# Fitting an antibody to a DUF1456 protein

An aspartate gives this site its character, placing a negative charge beside a stretch of helix rich in phenylalanines. It belongs to a DUF1456 domain-containing protein from Pasteurellaceae, and the binder is an antibody Fv. All structures and binding effects here are computed estimates that experiments would have to confirm.

Target: MNLLSMTKNQIFNLLYNLSGYSFNEKAFVELLKKRGFEASTGKIRNWRRANTDNQNYRPVPDFVLEVIFEEFFKAKRANDGVLTLPFIQPVKKIEEK

Starting antibody: VH: EVQLVESGGGLIQPGGSLRLSCVVSGFDIEYSQMSWIRQAPGKGLEWVSVILFGGFTFYADSVKGRFTISRDSSQNTLYLQMNSLRAEDTAVYYCARQARKSAAWGQGTLVTVSS VL: DIQMTQSPSPLSASVGDRVTITCQASQDINKYLNWYQQKPGKAPKLLIHDATSLQAGVPSRFSGSGSGTDFTFTISSLQPEDIATYYCQQMYLLPRTFGGGTKVEIK

In silico complex, binder last:
Amino acid sequence: MNLLSMTKNQIFNLLYNLSGYSFNEKAFVELLKKRGFEASTGKIRNWRRANTDNQNYRPVPDFVLEVIFEEFFKAKRANDGVLTLPFIQPVKKIEEK
Amino acid sequence: EVQLVESGGGLIQPGGSLRLSCVVSGFDIEYSQMSWIRQAPGKGLEWVSVILFGGFTFYADSVKGRFTISRDSSQNTLYLQMNSLRAEDTAVYYCARQARKSAAWGQGTLVTVSS
Amino acid sequence: DIQMTQSPSPLSASVGDRVTITCQASQDINKYLNWYQQKPGKAPKLLIHDATSLQAGVPSRFSGSGSGTDFTFTISSLQPEDIATYYCQQMYLLPRTFGGGTKVEIK
């Protein structure tokens, strides 16, 4: 993939997957809401679509890109300058004994 | 205190090149979304280019292929390399950090492209 | 790209008048619109973010309203120091496009 040719939605989808937010969609929704932005899992799915002919395609808002980039920076700083991917853990299932 | 100081403007002939600099203090440009915005004499504000937090760049159609935005995090400096300059590129060029709830702008540097 | 249509341009008013400036976006930008004041020879100054939220230190005579595609900026009682050009800028999608500006002059 040529980074110079990536669309904004392609960039968001890549970061969303690399971060591990794809394993915990509600965590990213809650992050956006905490920042004061309107969000839902449906909107996030639409922002991840690269195909502009898809009726559910929506261009990713600038604030969404800003927020997810900041998460990578925070994860790097929290680990003494080392970025380990993913940094978001899956939702853990509760098991019965 | 946040400060942004542009330099490198001047008079240049059409087809020439200039490199603008924006020295930043008060925040780390590596972790900021930084923009160049220009204003032709007596005209409105025009967005020119942005470098994102992760180093991805986007350009206005009018400058794409001719201008390159970059940064040097060790010097906390933003750059705009302008090639193949045209008369319509004549403007005051501002560097800016435009966050969602705040904005910081430099004083601007004048670029004049004229024979 | 999102087109921002700003009106009127220019605008003449007397001290004490209510001044209203509008911006219309070519598509829904939710609340993500900024208003700037620019005085001659100076960089623009952010007055309002998110369509309605005043920056710290901005006089209360300035206000903003609207969402979606239609936005309004109001100076409730024009003062001599409010002579400037005012710009809207959408903050929803890249590129973050500006309106054409409204030069406010004293009549």

Numbering is sequential along each chain. Antibody residues are marked HC (heavy chain) or LC (light chain), and unmarked residues are the target's. Each variant is compared with the template, the best design so far.

## The HC loop facing Phe69

HC Gly54 only grazes Phe69. What does HC Gly54Phe do?

Prediction: Binding is stronger, and this becomes the template. The ring packs against Leu15, Phe72 and Leu83, probably burying a hydrophobic patch that glycine cannot cover.

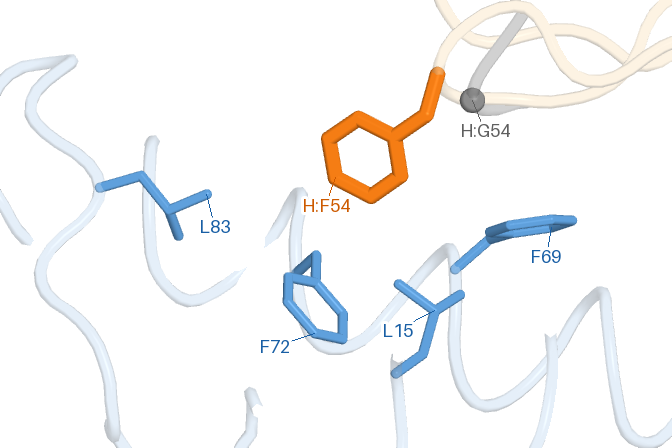
HC Gly54Phe beside Leu15, Phe69, Phe72 and Leu83, with the old side chain in gray, the new in orange and target residues in blue. Each close-up shows one of several predicted models, with close polar atoms joined by dashes; a bond that most other predictions lack is treated as absent in the text.

HC Thr57 brushes Leu4, while HC Phe58 rests on Lys8 and Ile11. How does HC Thr57Phe/Phe58Met fare?

Prediction: It is a much poorer predicted binder and is dropped. No reliable pose emerges, so neither mutation can be singled out.

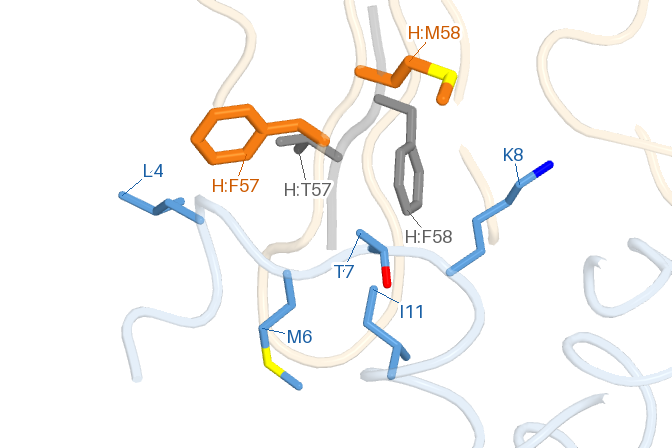
HC Thr57Phe/Phe58Met near Leu4, Lys8 and Ile11.

## The aromatic residues of both chains

LC Tyr32 packs on Phe37 and Phe63. LC Tyr92 lies against Pro61 and forms a backbone-to-backbone hydrogen bond with Asp62. What follows from LC Tyr32Thr/Tyr92Lys?

Prediction: The modelled interaction gets far weaker, and the template stays. The antibody has no dependable placement, perhaps because two rings leave a nonpolar surface at once.

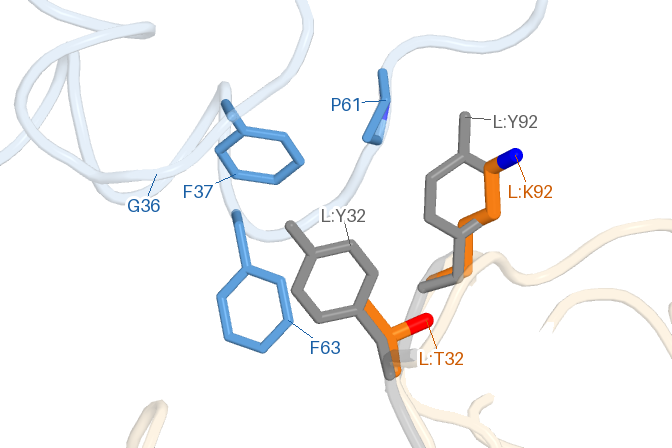
LC Tyr32Thr/Tyr92Lys laid onto the template's pose, near Phe37, Pro61 and Phe63.

HC Tyr31 touches Phe73 and hydrogen-bonds to Lys76, HC Phe53 contacts Phe69, Phe72 and Phe73, and LC Met91 skims Asp62. Where does HC Tyr31Met/Phe53Thr with LC Met91Lys land?

Prediction: It comes out ahead and is carried forward. HC Met31 keeps Phe73, HC Thr53 keeps Phe69 and Phe73, and LC Lys91 hardly reaches Asp62. The Lys76 bond disappears, as does one from HC Arg100 to the Arg35 backbone. These contacts do not explain the gain.

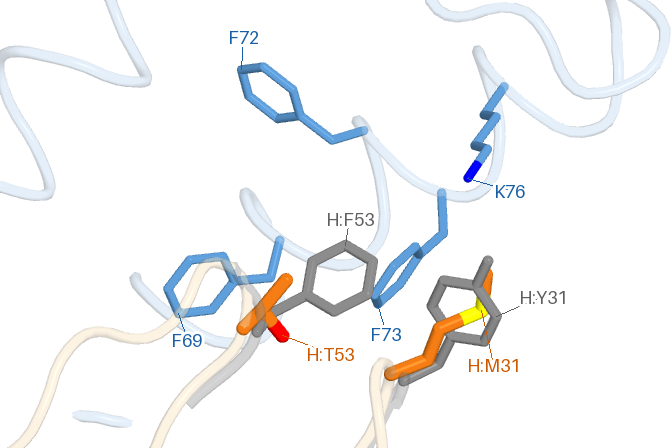
HC Tyr31Met/Phe53Thr beside Phe69, Phe72, Phe73 and Lys76.

HC Gln33 hydrogen-bonds to Glu66, HC Thr53 meets Phe69 and Phe73, and LC Tyr92 covers Pro61 and Phe63 while bonding to the Asp62 backbone. What about HC Gln33Glu/Thr53Met with LC Tyr92Ile?

Prediction: Binding is much weaker, so the variant is discarded. Its pose is uncertain. A glutamate could repel Glu66, though either other mutation might be responsible.

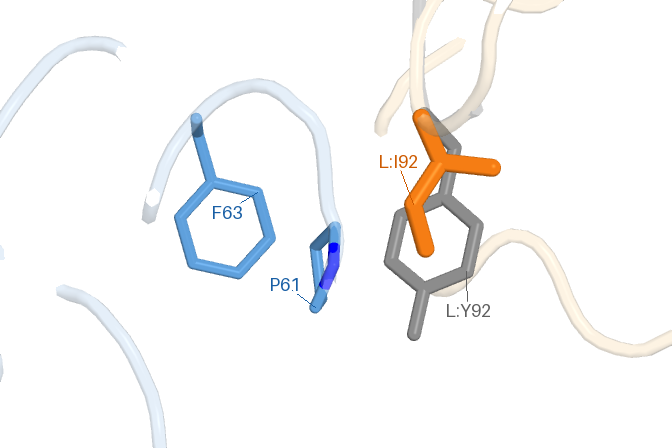
LC Tyr92Ile near Pro61 and Phe63.

## HC position 52 and the surrounding loops

HC Leu52 packs on Phe69 alone. What is the effect of HC Leu52Trp?

Prediction: It is expected to hurt badly and is not kept. The tryptophan reaches Asp62, Leu65 and Phe69, but LC Arg96 loses a salt bridge with Glu66. In this template, the bulky ring may disturb the neighbouring charges.

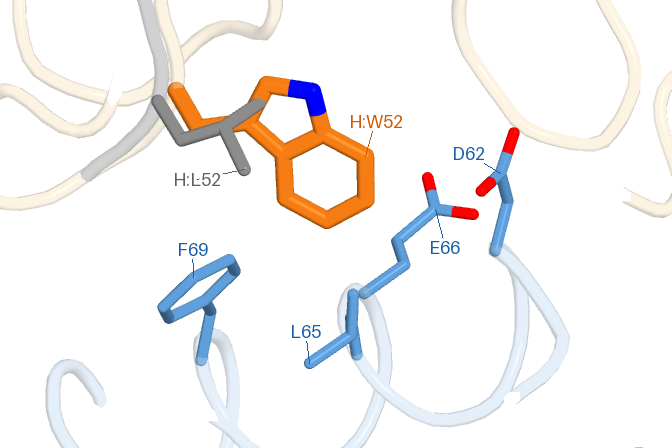
HC Leu52Trp among Asp62, Leu65, Glu66 and Phe69.

With HC Leu52 on Phe69 and LC Leu93 on Pro59, how does HC Leu52Phe with LC Leu93Glu compare?

Prediction: It falls far behind, leaving the template in place. No trustworthy pose is found. Crowding by the ring or an extra negative charge near Asp62 could contribute.

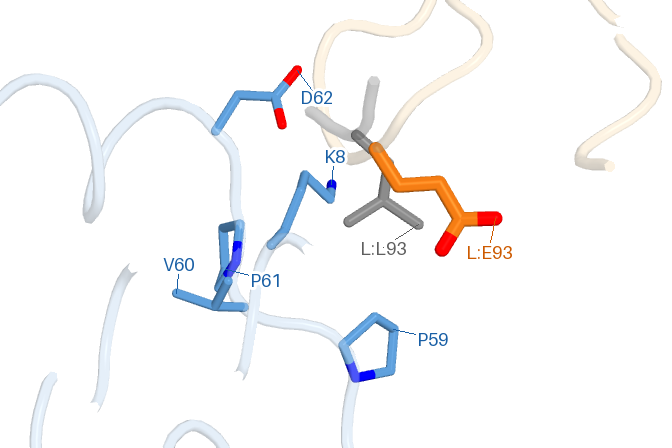
LC Leu93Glu near Lys8, Pro59, Pro61 and Asp62.

HC Glu30 just reaches Phe73, and LC Tyr92 holds Pro61, Phe63 and the Asp62 backbone. What happens with HC Glu30Ile and LC Tyr92Arg?

Prediction: This is a far poorer predicted binder, and it is set aside. The complex cannot be modelled with confidence. Since HC Glu30 makes so little contact, suspicion leans toward the lost tyrosine.

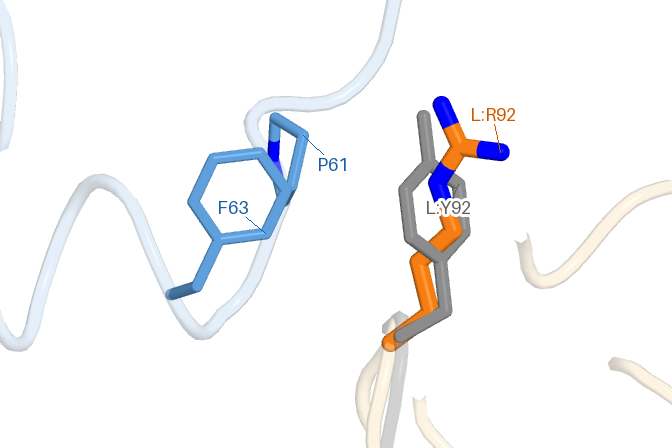
LC Tyr92Arg laid onto the template's pose, near Pro61 and Phe63.

HC Thr53 touches Phe69 and Phe73, and HC Phe54 touches Leu15, Phe69 and Phe72. What if HC Thr53Phe/Phe54Gly shifts the ring back by one position?

Prediction: The modelled interaction gets weaker, and the template stands. HC Phe53 reaches only the threonine's partners, HC Gly54 barely meets Phe69, and LC Leu94 loses a backbone hydrogen bond to Lys8. The ring seems more useful at HC position 54, where it can reach Leu15.

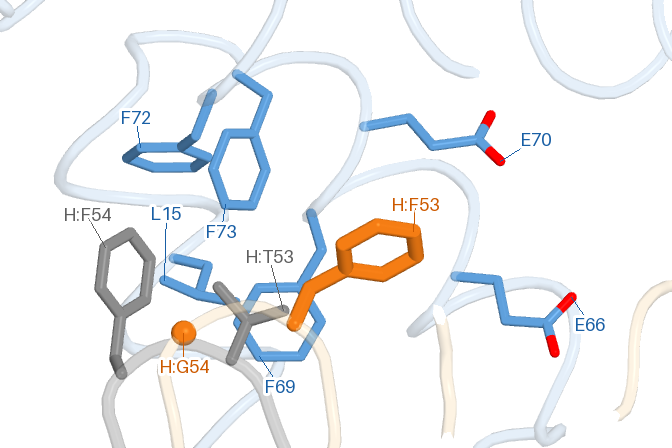
HC Thr53Phe/Phe54Gly beside Leu15, Phe69, Phe72 and Phe73.

## Around Asp62 and Glu66

LC Tyr32 sits on Phe37 and Phe63. LC Leu94 packs against Lys8 and Asp62, with a backbone hydrogen bond to Lys8. What does LC Tyr32Phe/Leu94Ser bring?

Prediction: The pair is expected to help and joins the template. LC Phe32 keeps both aromatic partners, and LC Ser94 hydrogen-bonds to Lys8 and Asp62, adding a backbone bond to the latter. HC Thr53 slips off Phe69. A hydroxyl plausibly suits these charged neighbours better than leucine does, although neither mutation is tested alone.

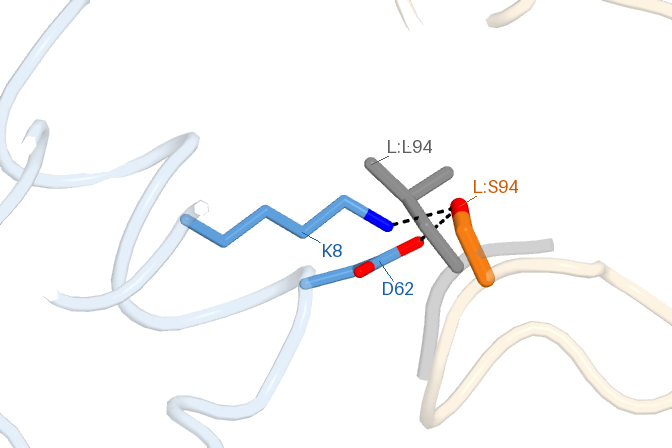
LC Leu94Ser beside Lys8 and Asp62.

HC Gln33 now makes only glancing contact with Glu66 and Phe69. How does HC Gln33His do?

Prediction: Binding is about the same, and the glutamine stays. The histidine packs on both residues, and LC Asn30 and LC Tyr92 gain contact with Phe37, but LC Ser94 loses its backbone bond to Asp62. The gains and the loss may cancel.

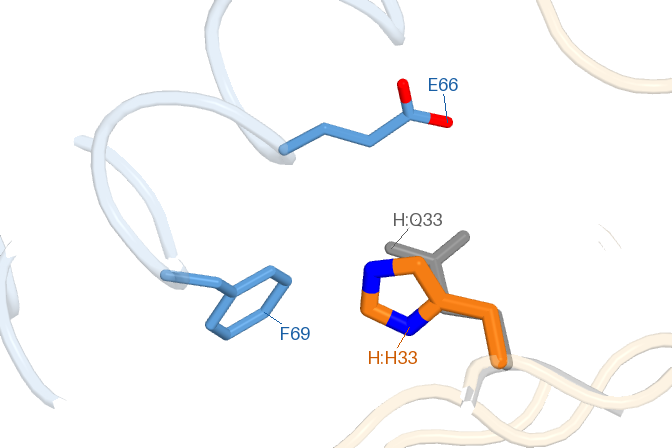
HC Gln33His beside Glu66 and Phe69.

Next to that lightly engaged HC Gln33, HC Leu52 still rests on Phe69. What comes of HC Gln33Tyr/Leu52Trp?

Prediction: This is a better predicted binder and becomes the template. HC Trp52 spans Asp62, Leu65, Glu66 and Phe69, while HC Tyr33 only brushes Asp62. HC Thr53 regains Phe69, and LC Ser94 adds a backbone bond to Lys8. The same tryptophan was predicted to hurt earlier, so its value apparently depends on context: HC Tyr33, the intervening LC mutations, or both.

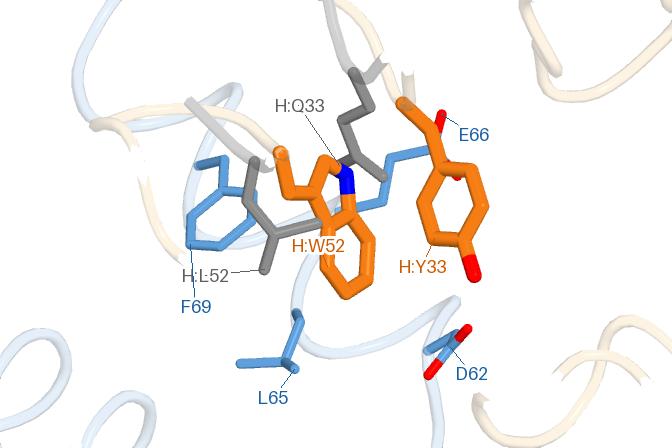
HC Gln33Tyr/Leu52Trp among Asp62, Leu65, Glu66 and Phe69.

## The nonpolar patches flanking Asp62

HC Phe54 nestles among Leu15, Phe69, Phe72 and Phe73, and LC Tyr92 contacts Pro61 and the Asp62 backbone. What does HC Phe54Tyr with LC Tyr92Lys do?

Prediction: Binding is far weaker, and neither mutation is kept. HC Tyr54 loses Leu15 and Phe73, while LC Lys92 retains both partners. The added hydroxyl may fit the hydrophobic patch poorly, but the lysine could also be costly.

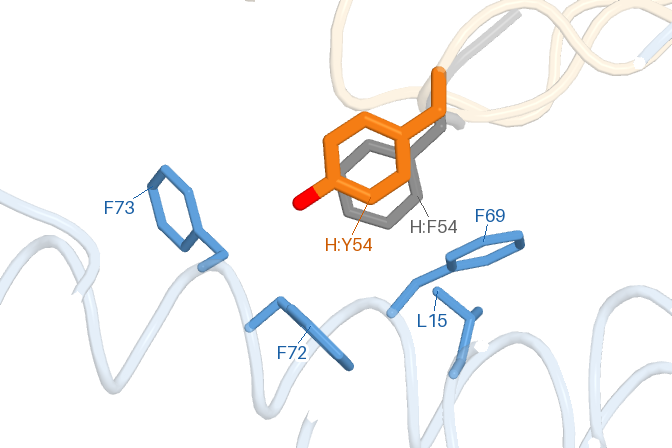
HC Phe54Tyr beside Leu15, Phe69, Phe72 and Phe73.

Near LC Tyr92 on Pro61, LC Ser94 bonds to Lys8 and Asp62 through backbone contacts, and to Asp62 through its hydroxyl. How does LC Tyr92His/Ser94Ala fare?

Prediction: It comes out far behind and is dropped. LC His92 keeps the tyrosine's contacts and LC Ala94 keeps the backbone bonds, but the hydroxyl bond is gone and HC Phe58 leaves Ile11. Losing a partner for Asp62 may explain part of the drop.

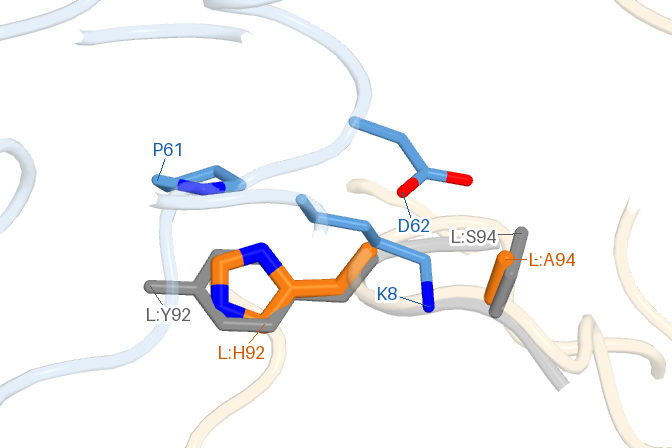
LC Tyr92His/Ser94Ala near Lys8, Pro61 and Asp62.

HC Phe58 packs on Lys8 and Ile11. What happens when HC Phe58Asp puts an acid there?

Prediction: The modelled interaction gets weaker, so the phenylalanine stays. The aspartate finds no steady partner, even with Lys8 nearby. HC Phe56 shifts from Phe69 toward Lys8, and HC Phe54 loses Phe72 and Phe73, although LC Asn30 gains Phe37. The original ring probably helps seat the whole loop.

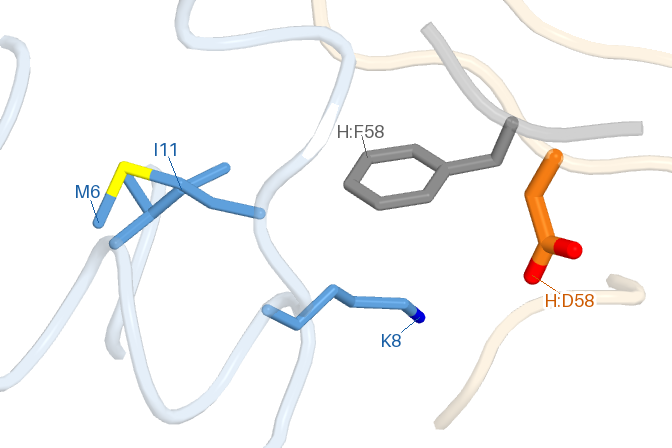
HC Phe58Asp near Met6, Lys8 and Ile11.

LC Tyr92 meets Pro61 and the Asp62 backbone, and LC Leu93 meets Pro59. Where does LC Tyr92Leu/Leu93Arg land?

Prediction: The pair is expected to hurt considerably, and the template is unchanged. LC Leu92 keeps the same partners, and LC Arg93 extends across Pro59, Val60 and Pro61. The contacts offer no clear explanation, though this stretch may be too nonpolar for a charge.

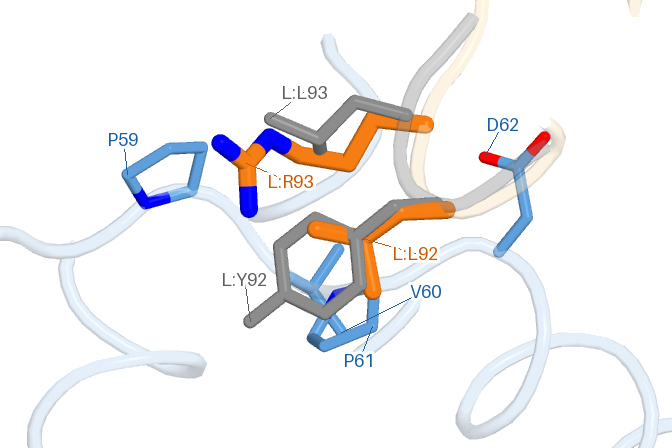
LC Tyr92Leu/Leu93Arg beside Pro59, Val60, Pro61 and Asp62.

HC Met31 touches Phe73, HC Trp52 spans Asp62, Leu65, Glu66 and Phe69, and HC Thr53 touches Phe69 and Phe73. What if HC Met31Tyr/Trp52Leu/Thr53Phe restores their starting residues?

Prediction: Binding is weaker, and the reversions are not adopted. HC Tyr31 recovers the Lys76 bond and HC Tyr33 gains Glu66, but HC Leu52 and HC Phe53 reach only Phe69, and HC Phe54 loses Phe73. Reduced coverage of the helix is a likely cause.

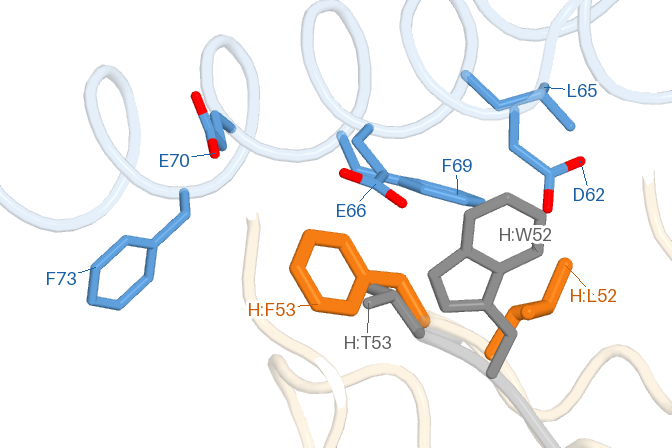
HC Met31Tyr/Trp52Leu/Thr53Phe near Asp62, Leu65, Glu66, Phe69 and Phe73.

## The whole interface

The best design carries HC Tyr31Met/Gln33Tyr/Leu52Trp/Phe53Thr/Gly54Phe and LC Tyr32Phe/Met91Lys/Leu94Ser. Its predicted binding is far stronger than the starting antibody's, and its interface is modelled with confidence.

Final antibody: VH: EVQLVESGGGLIQPGGSLRLSCVVSGFDIEMSYMSWIRQAPGKGLEWVSVIWTFGFTFYADSVKGRFTISRDSSQNTLYLQMNSLRAEDTAVYYCARQARKSAAWGQGTLVTVSS VL: DIQMTQSPSPLSASVGDRVTITCQASQDINKFLNWYQQKPGKAPKLLIHDATSLQAGVPSRFSGSGSGTDFTFTISSLQPEDIATYYCQQKYLSPRTFGGGTKVEIK

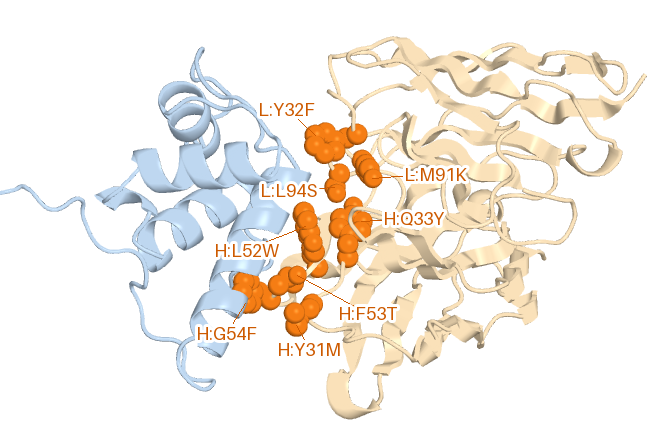
The final complex, with the target in pale blue, the antibody in pale orange and side chains that differ from the start as orange spheres.

The predictions favor hydrophobic cover for the target's helices. The clearest cases are HC Phe54 against Leu15, Phe69, Phe72 and Phe73, and HC Phe58 against Lys8 and Ile11, with HC Phe56 on Ile11 and Phe69. The compact HC Thr53 and flexible HC Met31 suffice beside Phe73. HC Trp52 is favored only with suitable neighbours.

At Asp62, the predictions favor polar partners: a salt bridge from LC Arg96, a hydroxyl from LC Ser94 and a backbone bond from LC Tyr92. Nearby, they favor a ring at LC position 32 for Phe37 and Phe63, and the nonpolar LC Leu93 for Pro59.

They argue against an acid at HC position 58 and, less directly, against charges at LC position 93 or replacing LC Tyr92. Every variant lacking that tyrosine is a much poorer predicted binder, though each also carries another mutation.